The target is a bacterial antitoxin of the HicB family, from a type II toxin-antitoxin system.

Target sequence: MTHTYTALIQQRGEWWVGRIQEIPSVNCQEKTRDELLDTLKITLGEILEINRKEAISLAENGYQAIAVQL

Starting nanobody, numbered sequentially along its chain: EVQLVESGGGLVQPGGSLRLSCAASGRTSSLYRMAWYRQAPGKGRELVAGINNDGSANYADSVKGRFTISRDNAKNTLYLQMNSLRPEDTAVYYCAATYNRLPLPSLYDSRLFFYWGQGTLVTVSS

Here is the predicted structure of the unmutated complex.
């Protein structure tokens, strides 16, 4: 699955802070802008995997996986 | 990307003290939240204490007043000072860390910590 996500970032004091607009639970901080973008990418992947596993664990046997296009 | 190594475990008598350390290496400046978990034989892993990079800490009720979590961000090291130890504190203690500034304030779900040490054994026995 290929998605483009939006990072909302800003500098607050000595820290660069940011989150993923589409998945606001991804929220990180770093000393530099480039590091923040890297950490947001890593953390986004980790959170997406948690969400995927949780959704599958809640599904009952016989579920179907169907793509939903927006 | 982050490795966590615990130390300081051992055998101690009831009423004694131990200080656990967790050395972090790799992308350590990115670590927002760190925690100590423990797992007694035959039981699930449970939160002992957590701390954010600003020093805000919280504790399991069973250890409040006896244990103190702290971290040294310059040395990338997490500590747990354990005082007034009891036999029920016997467990393998694990260091955990995450980059993410979540989870929500009311939950320390272990699934949200992506980096884990291999553990250090604490035995409290006469």
């Amino acid at each position: 699955m290929t998605h483009t996500y939006t990072a909302l970032i800003q500098q607050r004091g000595e820290w660069w802070v940011g989150r993923i607009q589409e998945i606001p639970s991804v929220n990180c901080q770093e000393k530099t802008r480039d590091e923040l973008l890297d950490t947001l990418k890593i953390t986004l992947g980790e959170i997406l995997e948690i969400n995927r596993k949780e959704a599958i664990s809640l599904a009952e046997n016989g579920y179907q996986a169907i793509a939903v296009q927006l | 990307e982050v490795q966590l190594v615990e130390s300081g475990g051992g055998l101690v008598q009831p009423g004694g003290s131990l200080r656990l350390s967790c050395a972090a290496s790799g992308r350590t400046s990115s670590l927002y939240r760190m925690a100590w978990y423990r797992q007694a034989p035959g039981k699930g892993r449970e939160l002992v204490a957590g701390i954010n990079n600003d020093g805000s800490a919280n504790y399991a009720d069973s250890v409040k007043g006896r244990f103190t979590i702290s971290r040294d961000n310059a040395k990338n090291t997490l500590y747990l000072q354990m005082n007034s130890l009891r036999p029920e504190d016997t467990a393998v203690y694990y260091c955990a860390a995450t980059y993410n500034r979540l989870p929500l304030p009311s939950l320390y779900d272990s699934r949200l910590f992506f980096y884990w040490g291999q553990g250090t054994l604490v035995t409290v026995s006469s």

All structures and binding effects described here are computed predictions, not laboratory measurements.

If the nanobody's Y32S variant were made, would it be expected to lose grip on the target? Yes, its grip is predicted to loosen. In the starting design, our first reference, Tyr32 of CDR1 rests against Gln29 on a target strand. With serine there, the nanobody has no reliably modelled position on the target. A small polar group may be a poor partner for this surface, but that is only an inference. Tyr32 stays.

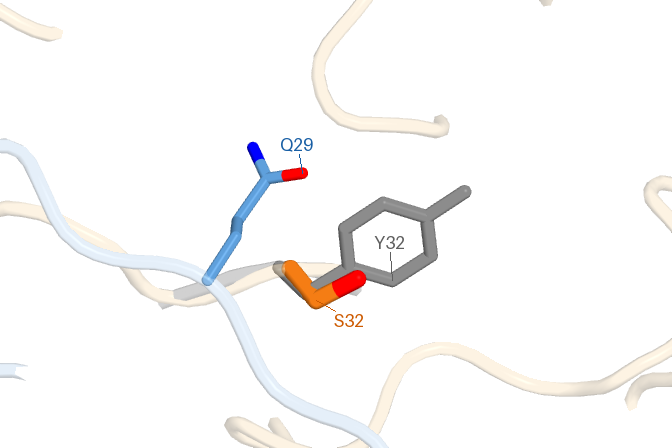
Y32S beside target Gln29, with the old side chain in gray, the new one in orange and the target in blue. Throughout, dashed lines are the polar contacts of just the one model drawn; the text goes by what most predictions agree on, which may be fewer bonds.

How does the F114R variant compare with the reference in predicted affinity? It falls short. Phe114, in the binder's CDR3, lies against Glu46 and Ile50 on a target helix. Arginine could in principle pair with the glutamate, but no dependable arrangement of the complex emerges. The site probably suits a nonpolar ring better than a flexible, charged chain, and Phe114 is kept.

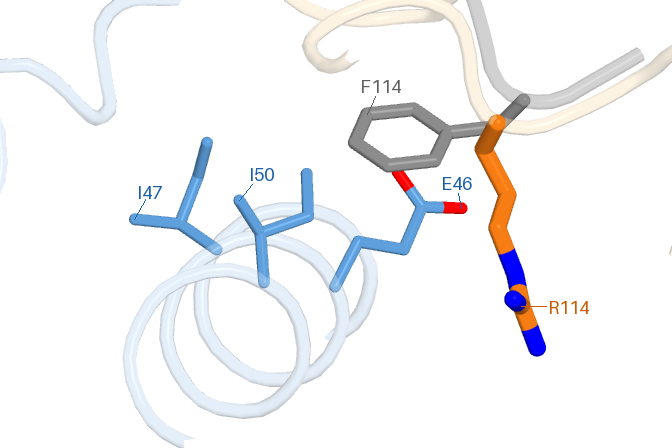
F114R with target Glu46, Ile47 and Ile50.

What is Y32N predicted to do to complex formation? It is predicted to disfavour it. Asparagine puts a short polar amide in place of the ring that meets target Gln29, and the binder's placement becomes uncertain. Two amides can form hydrogen bonds, but that possibility alone does not seem to be enough here. The starting design remains the reference.

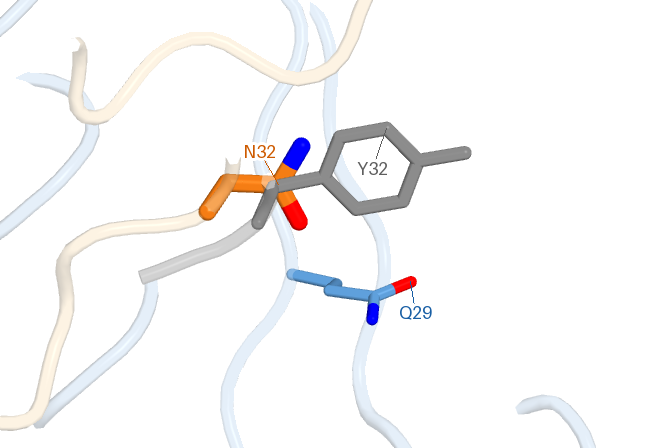
Y32N beside target Gln29.

Do S30G and R33L together help, hurt or leave predicted binding unchanged? They help. Both substitutions are in CDR1. The binder's Ser30 makes a hydrogen bond to target Glu30; its replacement, Gly30, bonds to the same glutamate through the backbone, and neighbouring Ser29 gains a hydrogen bond to it as well. Glycine's flexibility may let the loop settle around the carboxylate.

Binder position 33 makes no lasting contact with the target as either arginine or leucine. It could still influence the loop's shape, so neither substitution can take the credit alone. Both are carried into the new reference.

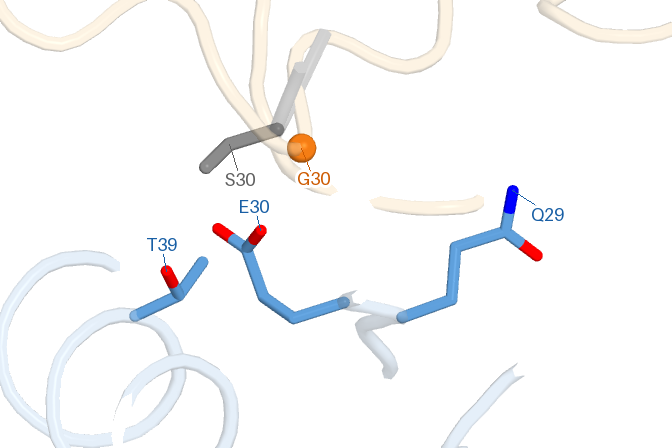
S30G with target Gln29, Glu30 and Thr39.

Would Y32I loosen the modelled grip of this new reference? Yes, a weaker hold is predicted. Isoleucine lies against target Gln29 just as the binder's Tyr32 does, so the contacts do not explain the decline. Its branching close to the backbone might sit awkwardly in the loop. Tyrosine is retained.

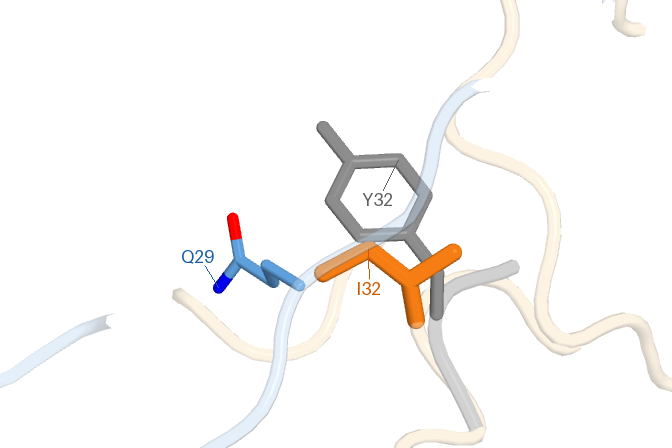
Y32I beside target Gln29.

How does a variant with G30N, Y99T and F114H compare with the reference in expected affinity? It falls far short. In the reference, the binder's Gly30 backbone bonds to target Glu30, its Tyr99 covers target Thr39 and Ile42, and its Phe114 meets target Glu46. The variant cannot be placed with confidence. This step reduces backbone freedom in CDR1 and removes nonpolar surface from CDR3; either could be costly, and the effects cannot be separated. None of the substitutions is kept.

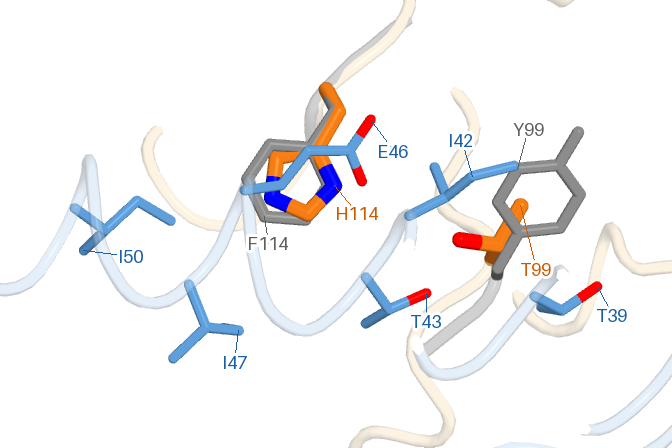
Y99T and F114H laid onto the reference pose, with target Thr39, Ile42, Thr43, Glu46, Ile47 and Ile50.

What is the predicted effect of N100L, R101K and Y115R on complex formation? It is expected to be favoured. All three lie in CDR3. The binder's Asn100 touches target Thr43 and hydrogen-bonds to the backbone of target Ser25 and Asn27. Leu100 gives up those bonds and nestles against Thr43 and Ile47 on the target helix, a plausible home for a nonpolar side chain.

Lys101, like the arginine before it, pairs backbone to backbone with target Asn27, lies along the strand from Asn27 to Gln29, and hydrogen-bonds to Gln29. Arg115 forms a salt bridge with target Glu46, where tyrosine offers a hydrogen bond and packing. Meanwhile, the binder's Arg27 loses its packing against target Thr39 and Ile42, and its Tyr99 loses contact with Ile42. This step alone does not show which substitution supplies the gain. All three enter the reference.

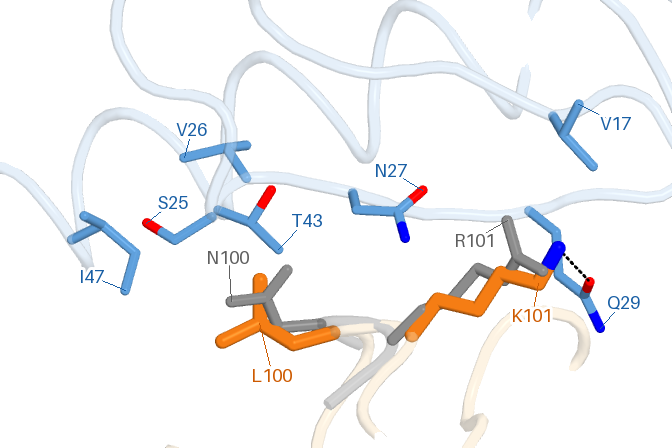
R101K and N100L with target Val17, Ser25, Val26, Asn27, Gln29, Thr43 and Ile47.

Is K101T predicted to help, hurt or be neutral? It is predicted to hurt. The binder's Thr101 preserves the backbone pairing and adds hydrogen bonding to target Asn27, though the bond to Gln29 goes. Binder Arg27 also regains its packing against the helix. These contacts offer no clear cause, but a short side chain branched near the backbone may cover the strand less well. Lys101 stays.

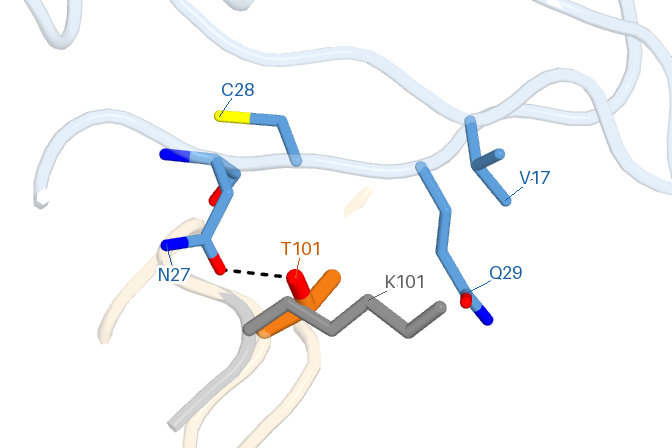
K101T with target Val17, Asn27, Cys28 and Gln29.

If the K101Q variant were made, would its predicted grip slacken? Yes, it is expected to loosen. Glutamine keeps the pairing with target Asn27 and bonds to the backbone of Cys28, while lysine's bond to Gln29 disappears. Elsewhere, the binder's Tyr32 and Phe114 lose contact with target Gln29 and Ile47 respectively, and its Arg111 gains contact with target Ile50. The new interactions apparently do not repay what is lost, and the reference is unchanged.

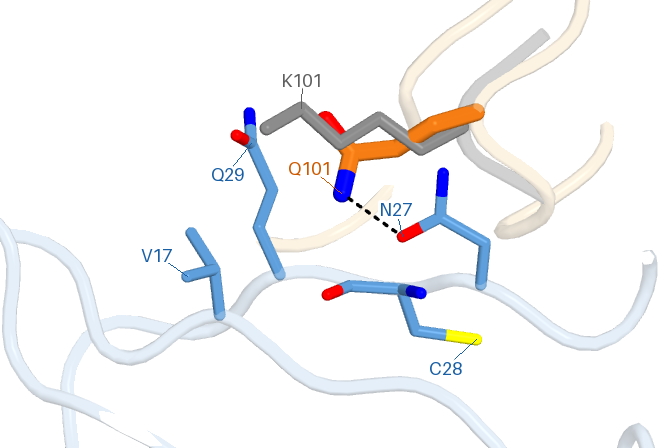
K101Q with target Val17, Asn27, Cys28 and Gln29.

Where does a variant combining G30Q, Y32L and F114W stand in computed affinity? It stands far below the reference. The binder's Gly30 and Tyr32 engage Glu30 and Gln29 on the target strand, while its Phe114 now sits against Glu46, Ile47 and Ile50 on the helix. With all three replaced, no trustworthy bound structure results. Glutamine may restrict the loop, or tryptophan may crowd the helix, but the blame cannot be assigned. The set is dropped.

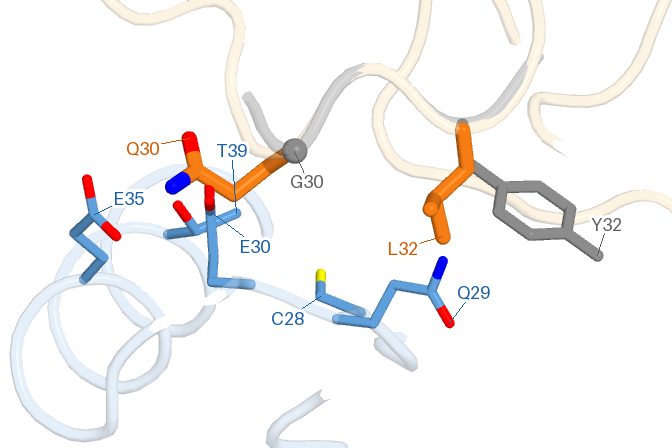
G30Q and Y32L laid onto the reference pose, with target Cys28, Gln29, Glu30, Glu35 and Thr39.

How are N53G and K101F predicted to affect complex formation? It is predicted to be strongly disfavoured. Asn53, in the binder's CDR2, only grazes target Trp15 and Gln29, and glycine there has no persistent contact. Phe101 retains the backbone pairing and packing along the target strand but lacks lysine's hydrogen bond to Gln29. Binder Arg27 recovers its packing against target Thr39 and Ile42. Such modest changes do not account for so large a fall. A rigid ring at 101 or a looser CDR2 could contribute, and neither substitution is adopted.

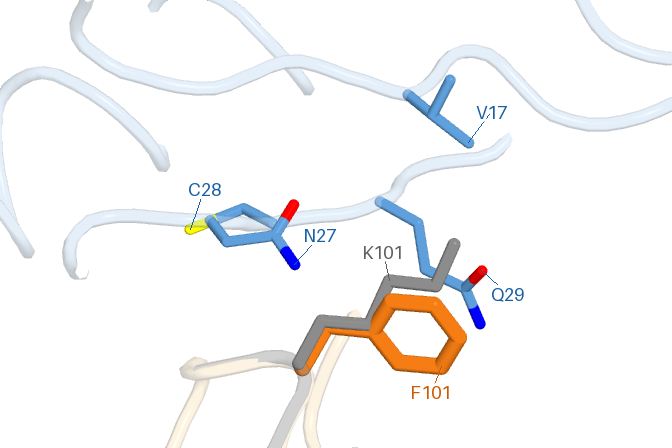
K101F with target Val17, Asn27, Cys28 and Gln29.

How does S29N rate for predicted binding: helpful, harmful or neutral? It is very harmful. The binder's Ser29 hydrogen-bonds to target Glu30, and with asparagine the complex no longer has a well-defined pose. Because this is a lone substitution, the effect belongs to position 29. Serine's compact hydroxyl probably fits a geometry that the larger amide cannot match, although both can donate hydrogen bonds. Ser29 is kept.

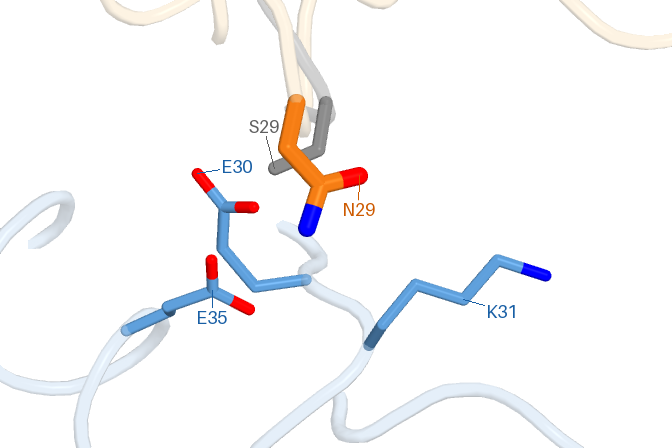
S29N laid onto the reference pose, with target Glu30, Lys31 and Glu35.

Would the K101L variant be expected to lose its hold on the target? No, its predicted grip stays about the same. Leucine maintains the backbone pairing with target Asn27 and lies along Asn27, Cys28 and Gln29, with no hydrogen bond to Gln29. The binder's Tyr32 loses contact with that glutamine, while its Arg111 gains contact with target Ile50. Neither lysine's charge nor its side-chain hydrogen bond therefore seems essential, and fit along the strand may count for more. With no gain, the reference keeps Lys101.

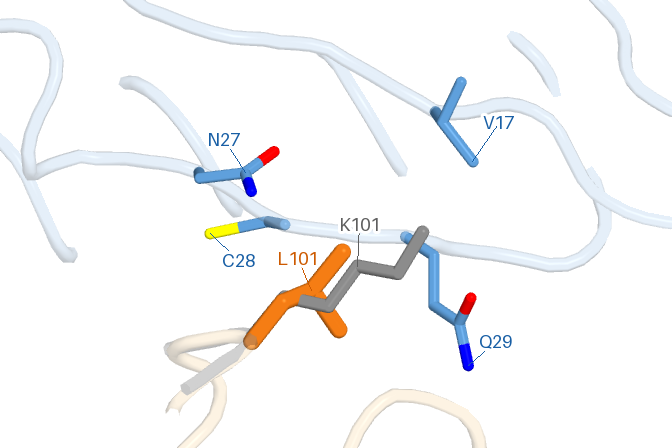
K101L with target Val17, Asn27, Cys28 and Gln29.

How does the variant with G30A and L100Y measure up in predicted affinity? It falls well short of the reference, a large decline. Alanine adds a methyl group where the binder's backbone approaches target Glu30, and tyrosine puts a long aromatic side chain where leucine meets target Thr43 and Ile47. The variant's position on the target is uncertain. Crowding is plausible at either site, but this step cannot distinguish them. Gly30 and Leu100 remain.

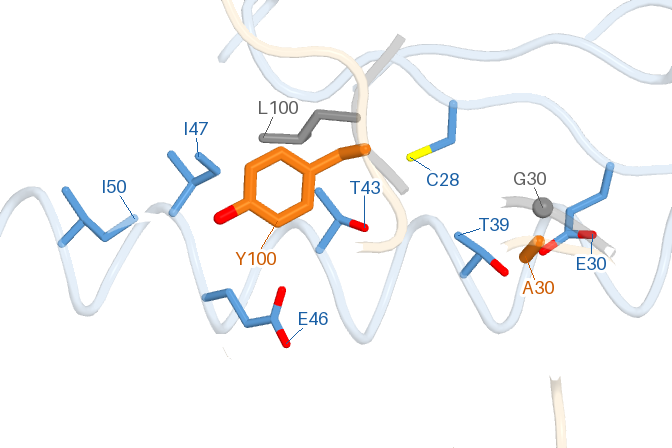
L100Y and G30A with target Cys28, Glu30, Thr39, Thr43, Glu46, Ile47 and Ile50.

What should G30P with R111K do to complex formation? The pair is predicted to disfavour it greatly. Proline stiffens the loop and lacks a backbone NH, so it cannot donate the kind of hydrogen bond that binder Gly30 makes to target Glu30. Lysine preserves the charge of the binder's Arg111, which forms a salt bridge with target Glu54, but alters its reach and shape. Chemistry makes proline the likelier culprit, though without a reliable pose or separate variants this remains a guess. Neither is carried forward.

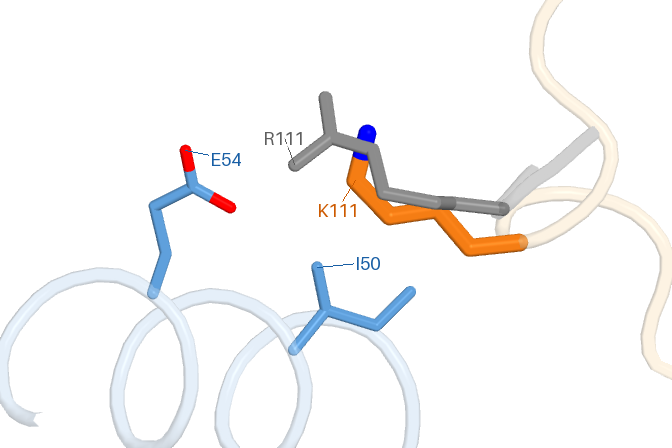
R111K with target Ile50 and Glu54.

Does R115Y help, hurt or make no difference to modelled binding? It helps. Restoring the binder's original tyrosine removes the salt bridge to target Glu46 and leaves only a light touch on target Ile42. However, binder Arg27 again lies against target Thr39 and Ile42, and binder Tyr99 regains Ile42, although Phe114 loses target Ile50. The recovered packing may be worth more than the salt bridge, since charged groups pay a price for shedding water. The result also points to N100L and R101K, taken together, as the source of the earlier gain. This variant becomes the reference.

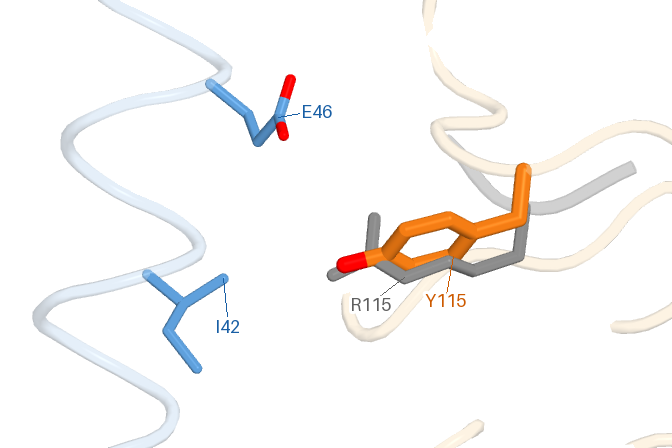
R115Y with target Ile42 and Glu46.

If the Y32A variant were made, would its computed grip weaken? No, it is predicted to hold about as well. Alanine only brushes target Gln29, where the binder's Tyr32 rests against it. Binder Asn53 gains packing against target Trp15, while Lys101 loses a hydrogen bond to target Asn27 but keeps the backbone pairing. The ring is thus dispensable in this background, perhaps because the CDR2 contact compensates. Serine, asparagine and isoleucine were tested in earlier references, so they are not directly comparable. Tyr32 stays.

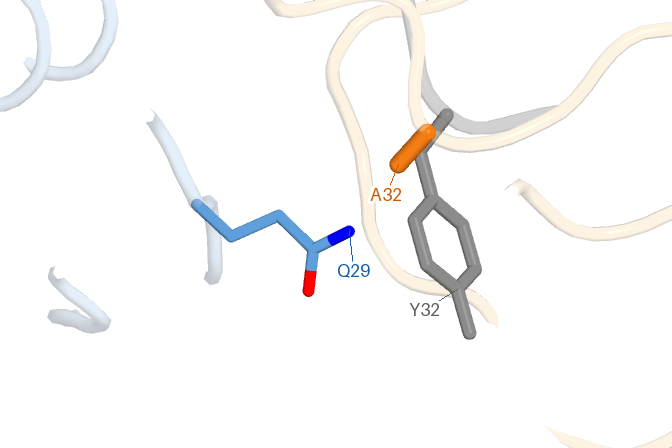
Y32A beside target Gln29.

The best design overall is the reference produced by R115Y. It differs from the start by S30G, R33L, N100L and R101K and is predicted to bind far better, with moderate confidence in its modelled interface.

Final sequence: EVQLVESGGGLVQPGGSLRLSCAASGRTSGLYLMAWYRQAPGKGRELVAGINNDGSANYADSVKGRFTISRDNAKNTLYLQMNSLRPEDTAVYYCAATYLKLPLPSLYDSRLFFYWGQGTLVTVSS

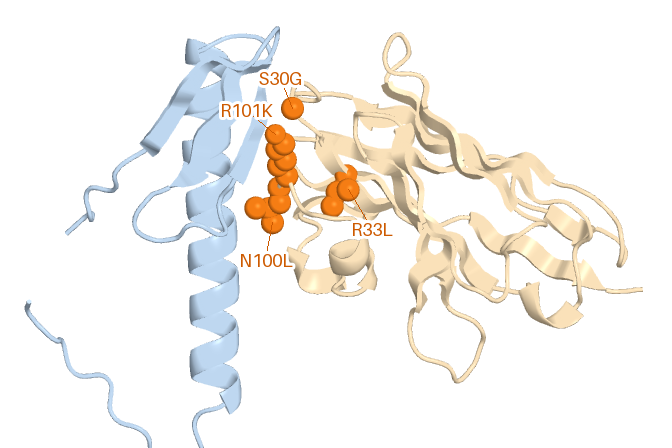
The whole final complex, with the target in pale blue, the binder in pale orange and the side chains that differ from the start as orange spheres.

The predictions favour a binder that engages both the target strand from Asn27 to Glu30 and the helical surface from Glu35 to Glu54. In CDR1, they favour small residues, Ser29 and Gly30, hydrogen-bonding to target Glu30. Beside them, the binder's positively charged Arg27, never varied here, forms salt bridges with target Glu30 and Asp38. In CDR3, position 101 pairs its backbone with target Asn27, and lysine or leucine serves better there than threonine or glutamine.

Along the helix, the favoured design offers mostly nonpolar surface: binder Tyr99 on target Thr39 and Ile42, Leu100 on Thr43 and Ile47, and Phe114 on Thr43 and Glu46. Binder Arg111 adds a salt bridge to target Glu54, and tyrosine is preferred at 115.

The predictions argue against asparagine at binder position 29, arginine at 114 or 115, and serine, asparagine or isoleucine at 32, where alanine is tolerated in the final background. They also suggest caution about replacing Gly30 or placing aromatic rings at 100 and 101, though those substitutions appear only in combination with others.